Shaping a helical minibinder against a phage tail protein

How can a small helical protein grip a surface that is partly oily and partly charged? The site considered here, on a phage tail protein from Actinomycetes, mixes alanines, tryptophans and methionine with acidic and basic side chains and exposed loop backbone. Covering nonpolar surface is generally favorable, but a polar group that loses its water usually needs a new partner.

The target sequence, possibly one domain of the protein, is: MPILQPTTTTVASFAIVIDGHEIASFSDLGGIVSEIEPVAYLEGGGGGPIQLPGKVKPPQVVLRKGRTGGAELWAWHESARMGQMAVARRSCTLAMYDDRGNRVASYELEHAWPSKIEVSAVRSGPSEVLYDSVTLVCENLQRITV

The starting binder, 73 residues long, is: SNFERLKKLIREAANELKQNKLNESAKKLIFSVMKAFVKTLSKEEKEEIRKMVREAMKDPKARAFFKRFMKEL

Co-folded model of the target and the binder:
């Protein structure tokens, strides 16, 4: 008996979108990390340590196997490297598409910037850039379905 | 170096302007970063950048953007 294949939630590609414009596309999502570092402290009266929410680490998104025309993504990274944070901190959407090109989900990233760009496939010509990975950090990350 | 980074950005921006791939938001970001790089350059490095910008201005699709940038050099 054939098993019916799930067909409604397959994600085939990912894009970084700013102001309705796709600035880079990727074939893999390496991960999304949102973390609160726990902090131990003692309550008065001699009770043992308790764990409370401490430092909130910036959320991170890792995207792999990227393709782009390059200039906007590089400029975005360089703006952060040079400390131009008013320009570097941008709202963007991580859009997720099925194999037919339909958007099936997205994450809204607030005040995002690319903290890391890894390039290893510049081999066939000086104008061709392929990204192994791009890491975005942001101040807030929110999934949007529907 | 900032000089080499600026040269790379100019080449990539020129190519993408030729292909009409940059919206106004992207152009504004790229221009801002290019201006910041210029502030870190020597007089000699700026002259090399002027040569690159003049070459980029030969393409009509890139001309207006780089003509504005020339004023920052």
């Amino acid at each position: 008996m054939p098993i019916l294949q799930p067909t409604t939630t397959t994600v085939a590609s990912f894009a970084i979108v700013i102001d309705g414009h796709e600035i880079a596309s990727f074939s893999d999502l390496g991960g999304i990390v949102s973390e609160i570092e726990p902090v131990a402290y003692l309550e008065g009266g001699g009770g043992g340590p308790i764990q409370l929410p401490g430092k909130v680490k910036p959320p991170q998104v890792v995207l792999r196997k990227g393709r782009t025309g390059g200039a906007e993504l590089w400029a975005w990274h360089e703006s952060a490297r040079m400390g131009q944070m008013a320009v570097a901190r941008r709202s963007c959407t991580l859009a997720m598409y099925d194999d037919r090109g339909n958007r099936v989900a997205s994450y809204e990233l607030e005040h995002a910037w690319p903290s890391k760009i890894e390039v290893s496939a510049v081999r066939s010509g000086p104008s061709e850039v392929l990204y192994d990975s791009v890491t975005l950090v942001c101040e807030n990350l929110q999934r949007i379905t529907v | 170096s900032n000089f080499e980074r600026l040269k790379k950005l100019i080449r990539e921006a020129a190519n993408e302007l030729k292909q009409n791939k940059l919206n106004e938001s992207a152009k504004k970001l790229i221009f801002s970063v290019m201006k910041a790089f210029v502030k870190t350059l020597s007089k000699e490095e700026k002259e090399e950048i002027r040569k690159m910008v003049r070459e980029a201005m030969k393409d009509p699709k890139a001309r207006a953007f780089f003509k504005r940038f020339m004023k920052e050099l």

All structures and binding changes described here are computational predictions rather than experimental observations.

The binder lays its first two helices against a target helix that includes Ala71, Ala75 and Met82, while the loop between them approaches the target's His21. Each step changes the best design so far and is compared with it.

The first step puts tyrosine in place of Leu29, which sits on the binder's second helix against the target's Ala75 and Trp76. The design is predicted to bind more tightly, and the swap is kept. Tyr29 retains those neighbors, reaches Val87 and Arg90, and hydrogen bonds to Ser79 and the backbone of Val87. A ring with a polar tip seems to suit this mixed patch, outweighing losses elsewhere, including the bond from the binder's Ser25 to Arg90.

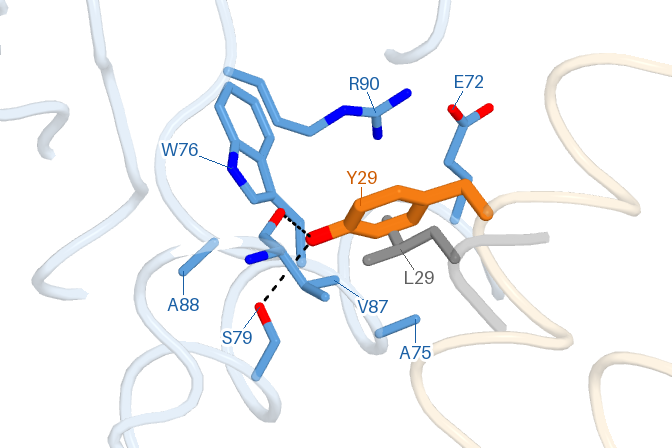
Tyrosine in place of Leu29 near the target's Trp76, Ser79, Val87 and Arg90, with the old side chain gray, the new one orange and target residues blue. These views use one predicted model apiece and draw its polar contacts as dashes; the text goes by what most predictions agree on, which may be fewer bonds.

Next come serine in place of Ala26, which only grazes the target's His21 and Glu72, and leucine in place of the hydrogen-bonding Tyr29. The modelled interaction gets much weaker, so both are dropped. Ser26 bonds to Glu72, but Leu29 cannot bond to Ser79 or Val87. Losing the tyrosine probably matters, given the first step, although the serine may contribute.

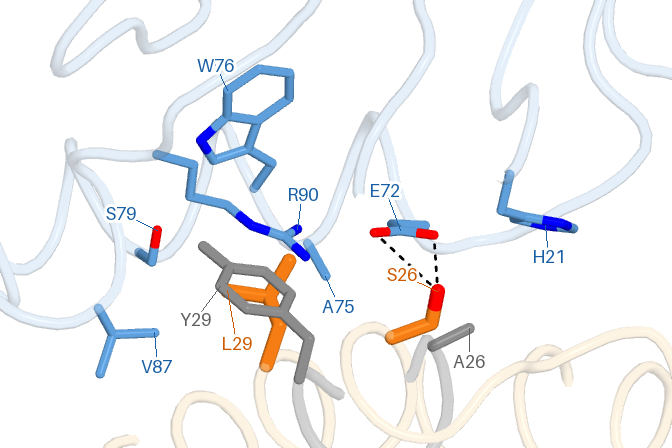
Serine at 26 and leucine at 29, with the target's Glu72, Trp76, Ser79 and Val87.

The third step places glutamate at Lys8, a first-helix residue that brushes the target's Trp74, and threonine at Ser25, a second-helix residue that hydrogen bonds to the target's Asp19. The predicted effect is negative, and neither stays. Glu8 finds no lasting partner, while Thr25 rests against Asp19 without the bond. Threonine also has a hydroxyl, but its extra methyl may hinder the required orientation.

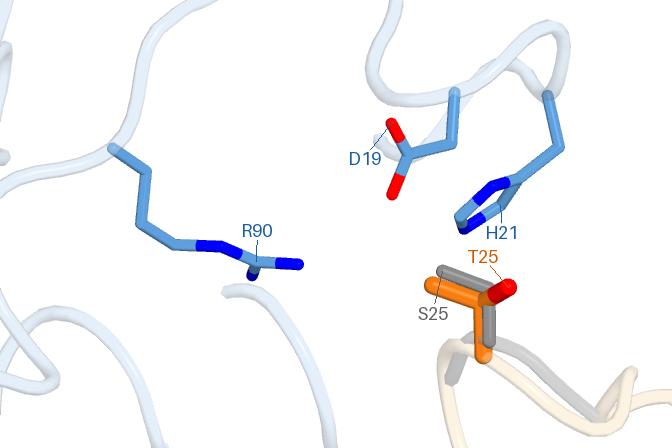
Threonine in place of Ser25 beside the target's Asp19, His21 and Arg90.

The binder's Glu16 lies against the target's Gly70 and Ala71 and bonds to the Ala71 backbone, while its Ile30 covers Ala71 and Glu72. With asparagine and methionine in their respective places, the design is far inferior by the score and is set aside. It has no reliably predicted position on the target, so its contacts cannot explain the loss. Disturbing Ala71 from both helices at once may be too much.

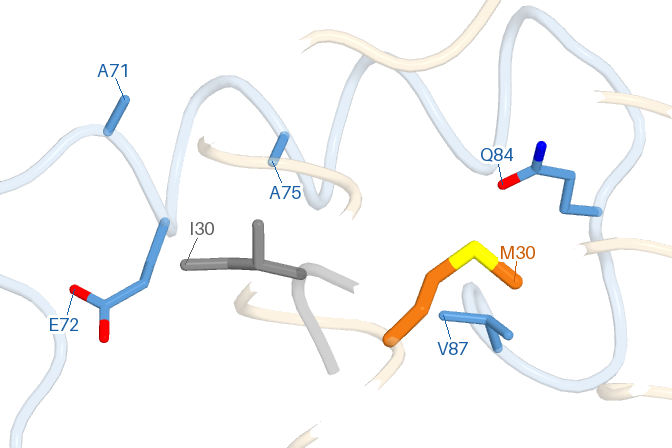
Methionine in place of Ile30 near the target's Ala71, Glu72 and Ala75.

Another step tries glutamine in place of Glu16, along with proline in place of Phe37, which lies on the target's Glu78 and Met82. This variant is predicted to bind more weakly and is discarded. Gln16 touches Ala71 without the backbone bond, Pro37 keeps only Met82, and the binder's Ser25 loses its bond to Asp19. Proline tends to disrupt helices, but either swap could be responsible.

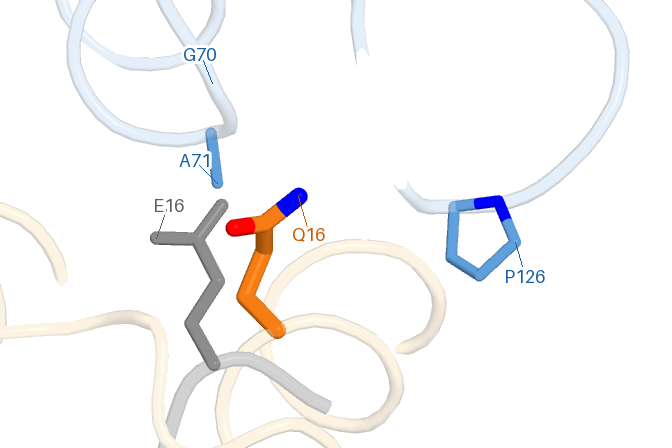
Glutamine in place of Glu16 with the target's Gly70, Ala71 and Pro126.

Near the start of the first helix, tryptophan goes in place of Asn2, which scarcely meets the target's Met82, and glutamine in place of Arg5. That arginine forms a salt bridge with the target's Glu78 and lies close to the like-charged Arg81. The predicted effect is strongly negative, and the pair is rejected. The model cannot place this variant with confidence. Glutamine cannot form the salt bridge and tryptophan adds bulk, but their effects cannot be separated.

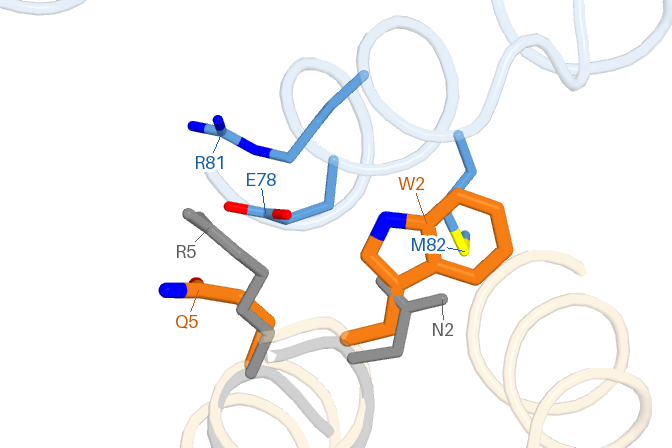
Tryptophan at 2 and glutamine at 5, laid onto the earlier design's pose near the target's Glu78, Arg81 and Met82.

The seventh step puts tyrosine in place of both Arg5 and Ser25, the partners of the target's Glu78 and Asp19. Modelled binding becomes much weaker, and the design is not kept. Tyr5 lies on Glu78 and Arg81, trading the salt bridge for a hydrogen bond to Arg81. Tyr25 covers Asp19 and His21 without bonding to either. Shielding an acid from water while removing its partner is a plausible cost.

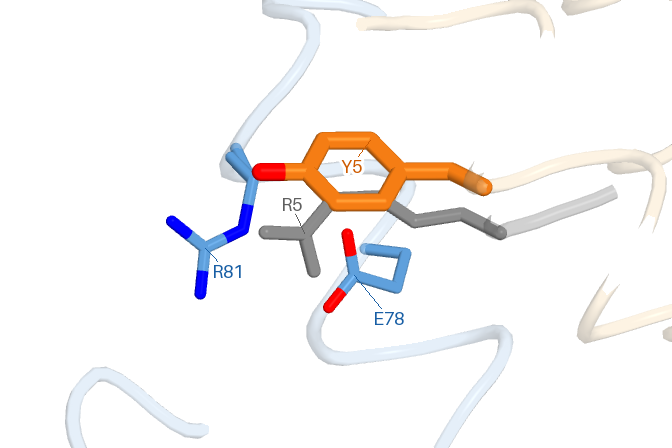
Tyrosine in place of Arg5 beside the target's Glu78 and Arg81.

Methionine then goes in place of the peripheral Asn2, with tryptophan in place of Ile30, the residue over the target's Ala71 and Glu72. The result is far inferior by the score, so both swaps are abandoned. No dependable binding arrangement emerges. Both replacements of Ile30 have now accompanied large losses, suggesting a snug fit, though neither is tested alone.

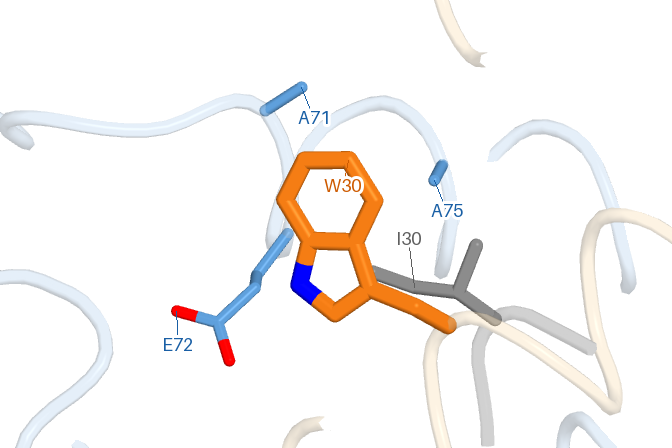
Tryptophan in place of Ile30 among the target's Ala71, Glu72 and Ala75.

The ninth step brings aspartate in place of Glu16, which bonds to the target's Ala71 backbone, and threonine in place of Asn23, a loop residue that touches and bonds to the target's His21. The modelled interaction gets stronger, and both swaps are carried forward. Asp16 holds the backbone bond with less surrounding contact, and Thr23 touches His21 without a bond. The contacts do not explain the gain, although a shorter acid may give up less flexibility on binding.

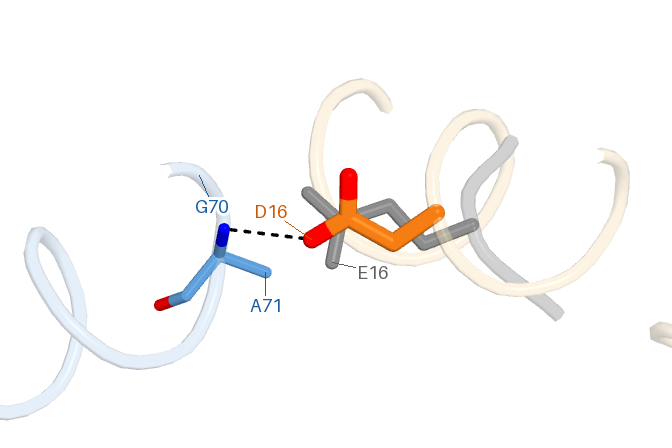
Aspartate in place of Glu16 next to the target's Gly70 and Ala71.

A single swap follows, phenylalanine in place of Ser25, whose hydroxyl still bonds to the target's Asp19. The design is predicted to bind much more weakly, so serine stays. The ring spreads over the target's Ile18, Asp19, His21 and Ile23, but offers the acid no hydrogen bond, and the binder's Thr23 loses contact with His21. Here the loss belongs to one position, and it suggests that broader coverage cannot replace a small, well-placed hydroxyl.

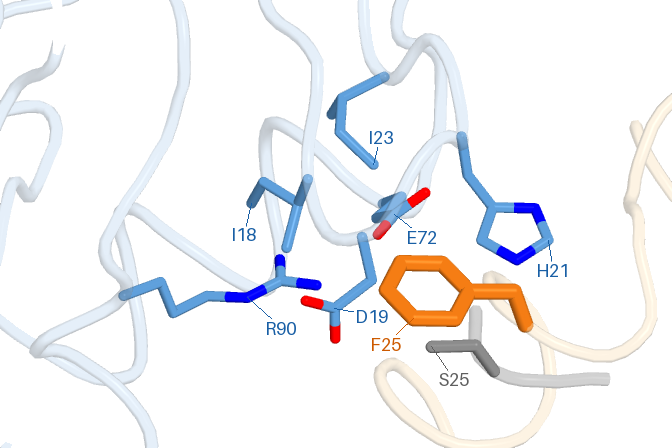
Phenylalanine in place of Ser25 with the target's Ile18, Asp19, His21 and Ile23.

Now valine goes in place of Asp16, the partner of the target's Ala71 backbone, and tryptophan in place of Tyr29, the partner of its Ser79 and Val87. The predicted effect is large and negative, and neither is retained. The variant's placement is too uncertain to read contacts from. Valine's side chain cannot hydrogen bond and tryptophan lacks tyrosine's hydroxyl, so both attachments may suffer.

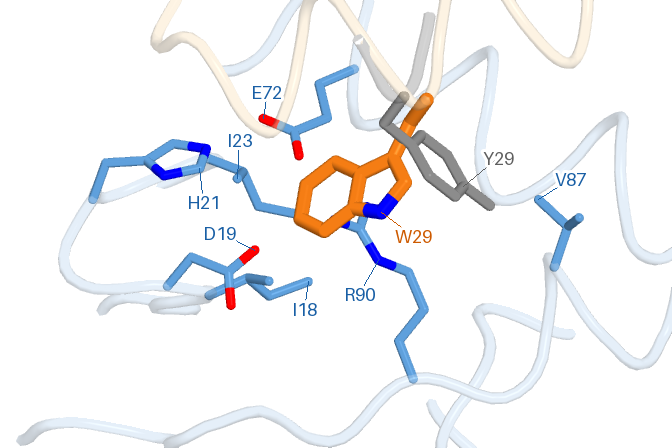
Tryptophan in place of Tyr29, laid onto the earlier design's pose near the target's Glu72, Val87 and Arg90.

The twelfth step combines isoleucine in place of Ser25, at the target's Asp19, with leucine in place of Val33, which rests on its Ala75 and Ser79. The modelled interaction weakens sharply, and the pair is dropped. Again the model settles on no trustworthy complex. Removing the serine hydroxyl could be enough, so this says little about leucine at 33.

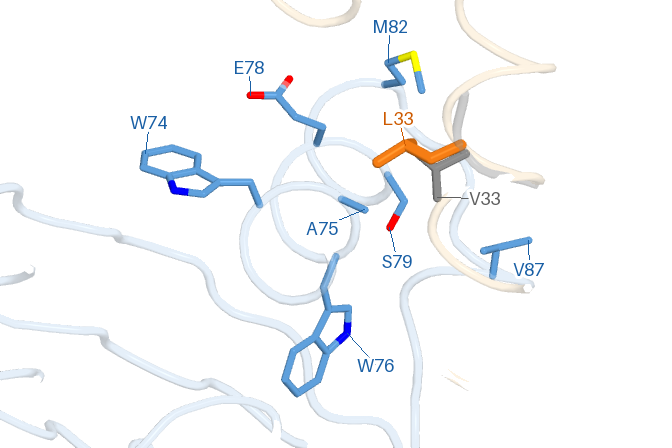
Leucine in place of Val33, laid onto the earlier design's pose near the target's Ala75, Ser79 and Met82.

On the first helix, leucine goes in place of both Lys8, now lying on the target's Trp74, and Glu12, which touches its Ala71 and Trp74. This design is superior by the score and becomes the best design so far. Both leucines cover Trp74, and Leu12 keeps Ala71 while extending to the target's loop residues Glu128 and Val129. The binder's Asn15 also gains a bond to the backbone of Ser127. Nonpolar side chains probably suit the tryptophan and valine surface better than charged ones.

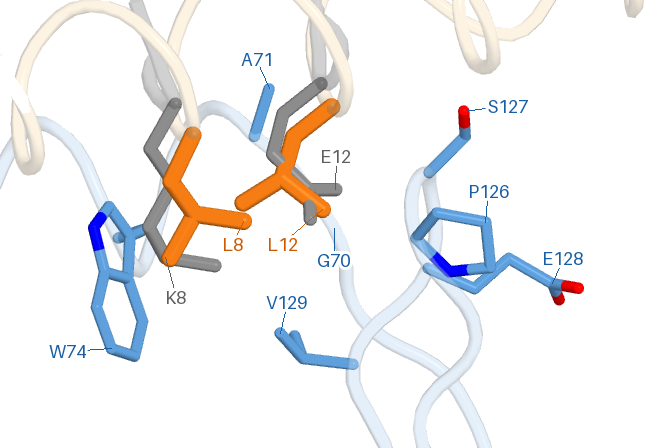
Leucines in place of Lys8 and Glu12 with the target's Ala71, Trp74, Ser127, Glu128 and Val129.

Alanine is then tried in place of Leu8, on the target's Trp74, with serine in place of Ala13, which hardly reaches its Ala71. Predicted binding is about the same, and the swaps are not adopted. Ala8 only skims Trp74, and Ser13 remains at the fringe of Ala71. This hints that Leu12 supplies more of the preceding gain than Leu8.

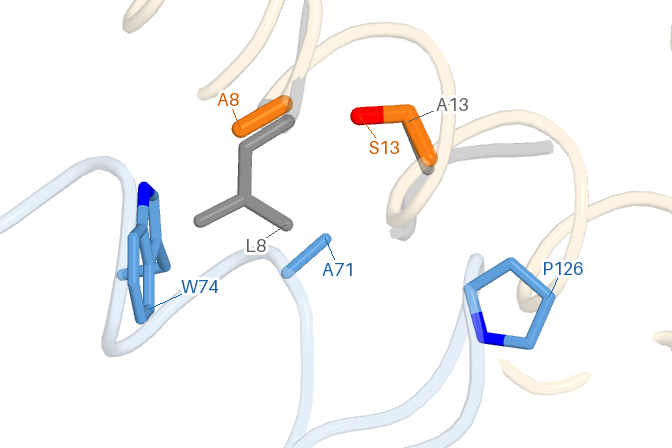
Alanine at 8 and serine at 13, with the target's Ala71, Trp74 and Pro126.

The next step puts tyrosine in place of the salt-bridging Arg5 and methionine in place of Phe37, over the target's Glu78 and Met82. The modelled interaction is essentially unchanged, so the best design so far stands. Tyr5 lies on Trp74, Glu78 and Arg81 and bonds through its backbone to Trp74, while Met37 keeps phenylalanine's neighbors. Extra packing may offset the missing salt bridge and the loss of the binder's Asn15 bond. The result also points to Tyr25 as the likelier problem in the seventh step.

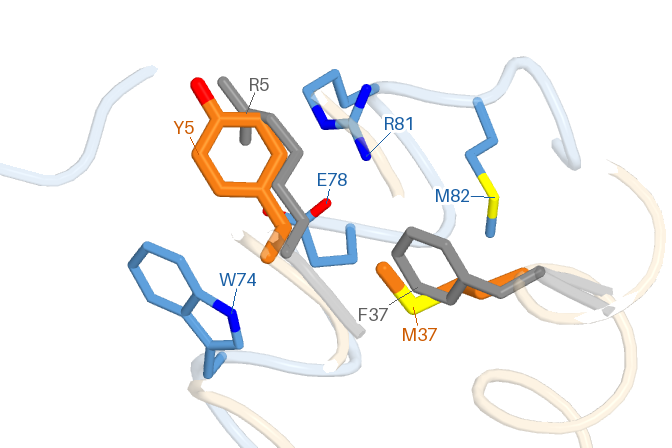
Tyrosine at 5 and methionine at 37, with the target's Trp74, Glu78, Arg81 and Met82.

The sixteenth step introduces tyrosine in place of Leu12, which spans the target's Ala71, Trp74, Glu128 and Val129, and isoleucine in place of Asp16, bonded to the Ala71 backbone. The variant is predicted to bind far more weakly and is rejected. Its position on the target is unresolved. Isoleucine cannot supply the acid's bond, and tyrosine may crowd its neighbors, but neither cause is isolated.

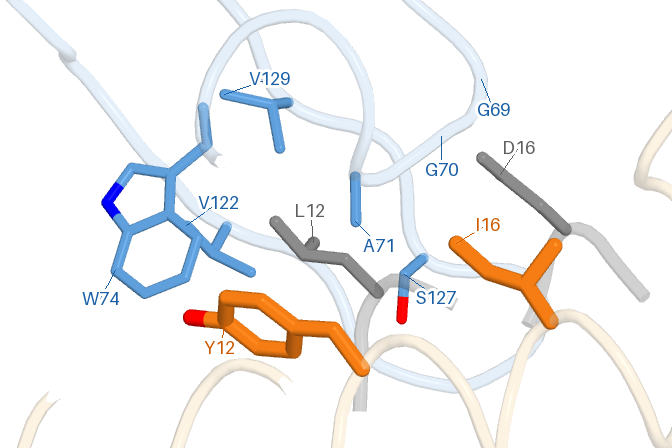
Tyrosine at 12 and isoleucine at 16, with the target's Ala71, Trp74, Ser127 and Val129.

The best design overall comes from the thirteenth step and carries Leu8, Leu12, Asp16, Thr23 and Tyr29. It is predicted to bind far more tightly than the starting design, with a confidently modelled interface.

Its sequence is: SNFERLKLLIRLAANDLKQNKLTESAKKYIFSVMKAFVKTLSKEEKEEIRKMVREAMKDPKARAFFKRFMKEL

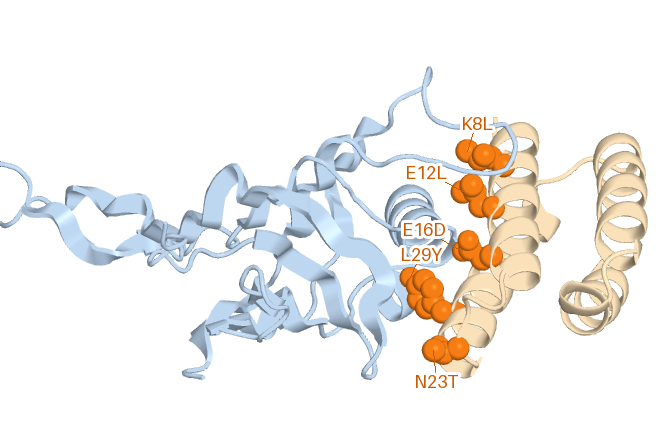
The whole final complex, with the target pale blue, the binder pale orange and the side chains that differ from the start as orange spheres.

For this target, the predictions favor nonpolar coverage of the central helix together with a few well-placed hydrogen bonds. The clearest preferences, each supported by a single swap, are tyrosine at binder position 29, reaching the target's Ser79 and Val87, and serine at 25, facing its Asp19. They also favor, on evidence from paired swaps, leucine at 12 beside the target's Trp74 and Val129, an acid at 16 for the Ala71 backbone, and isoleucine at 30 over Ala71 and Glu72.

Binder positions 5, 8 and 37 look more accommodating, accepting arginine or tyrosine, leucine or alanine, and phenylalanine or methionine in the combinations tried. The predictions argue against larger residues at 25 and, less certainly, against neutral side chains at 16, tryptophan at 29 or 30, and proline at 37. Added contact appears most useful when it leaves the target's polar groups with suitable partners.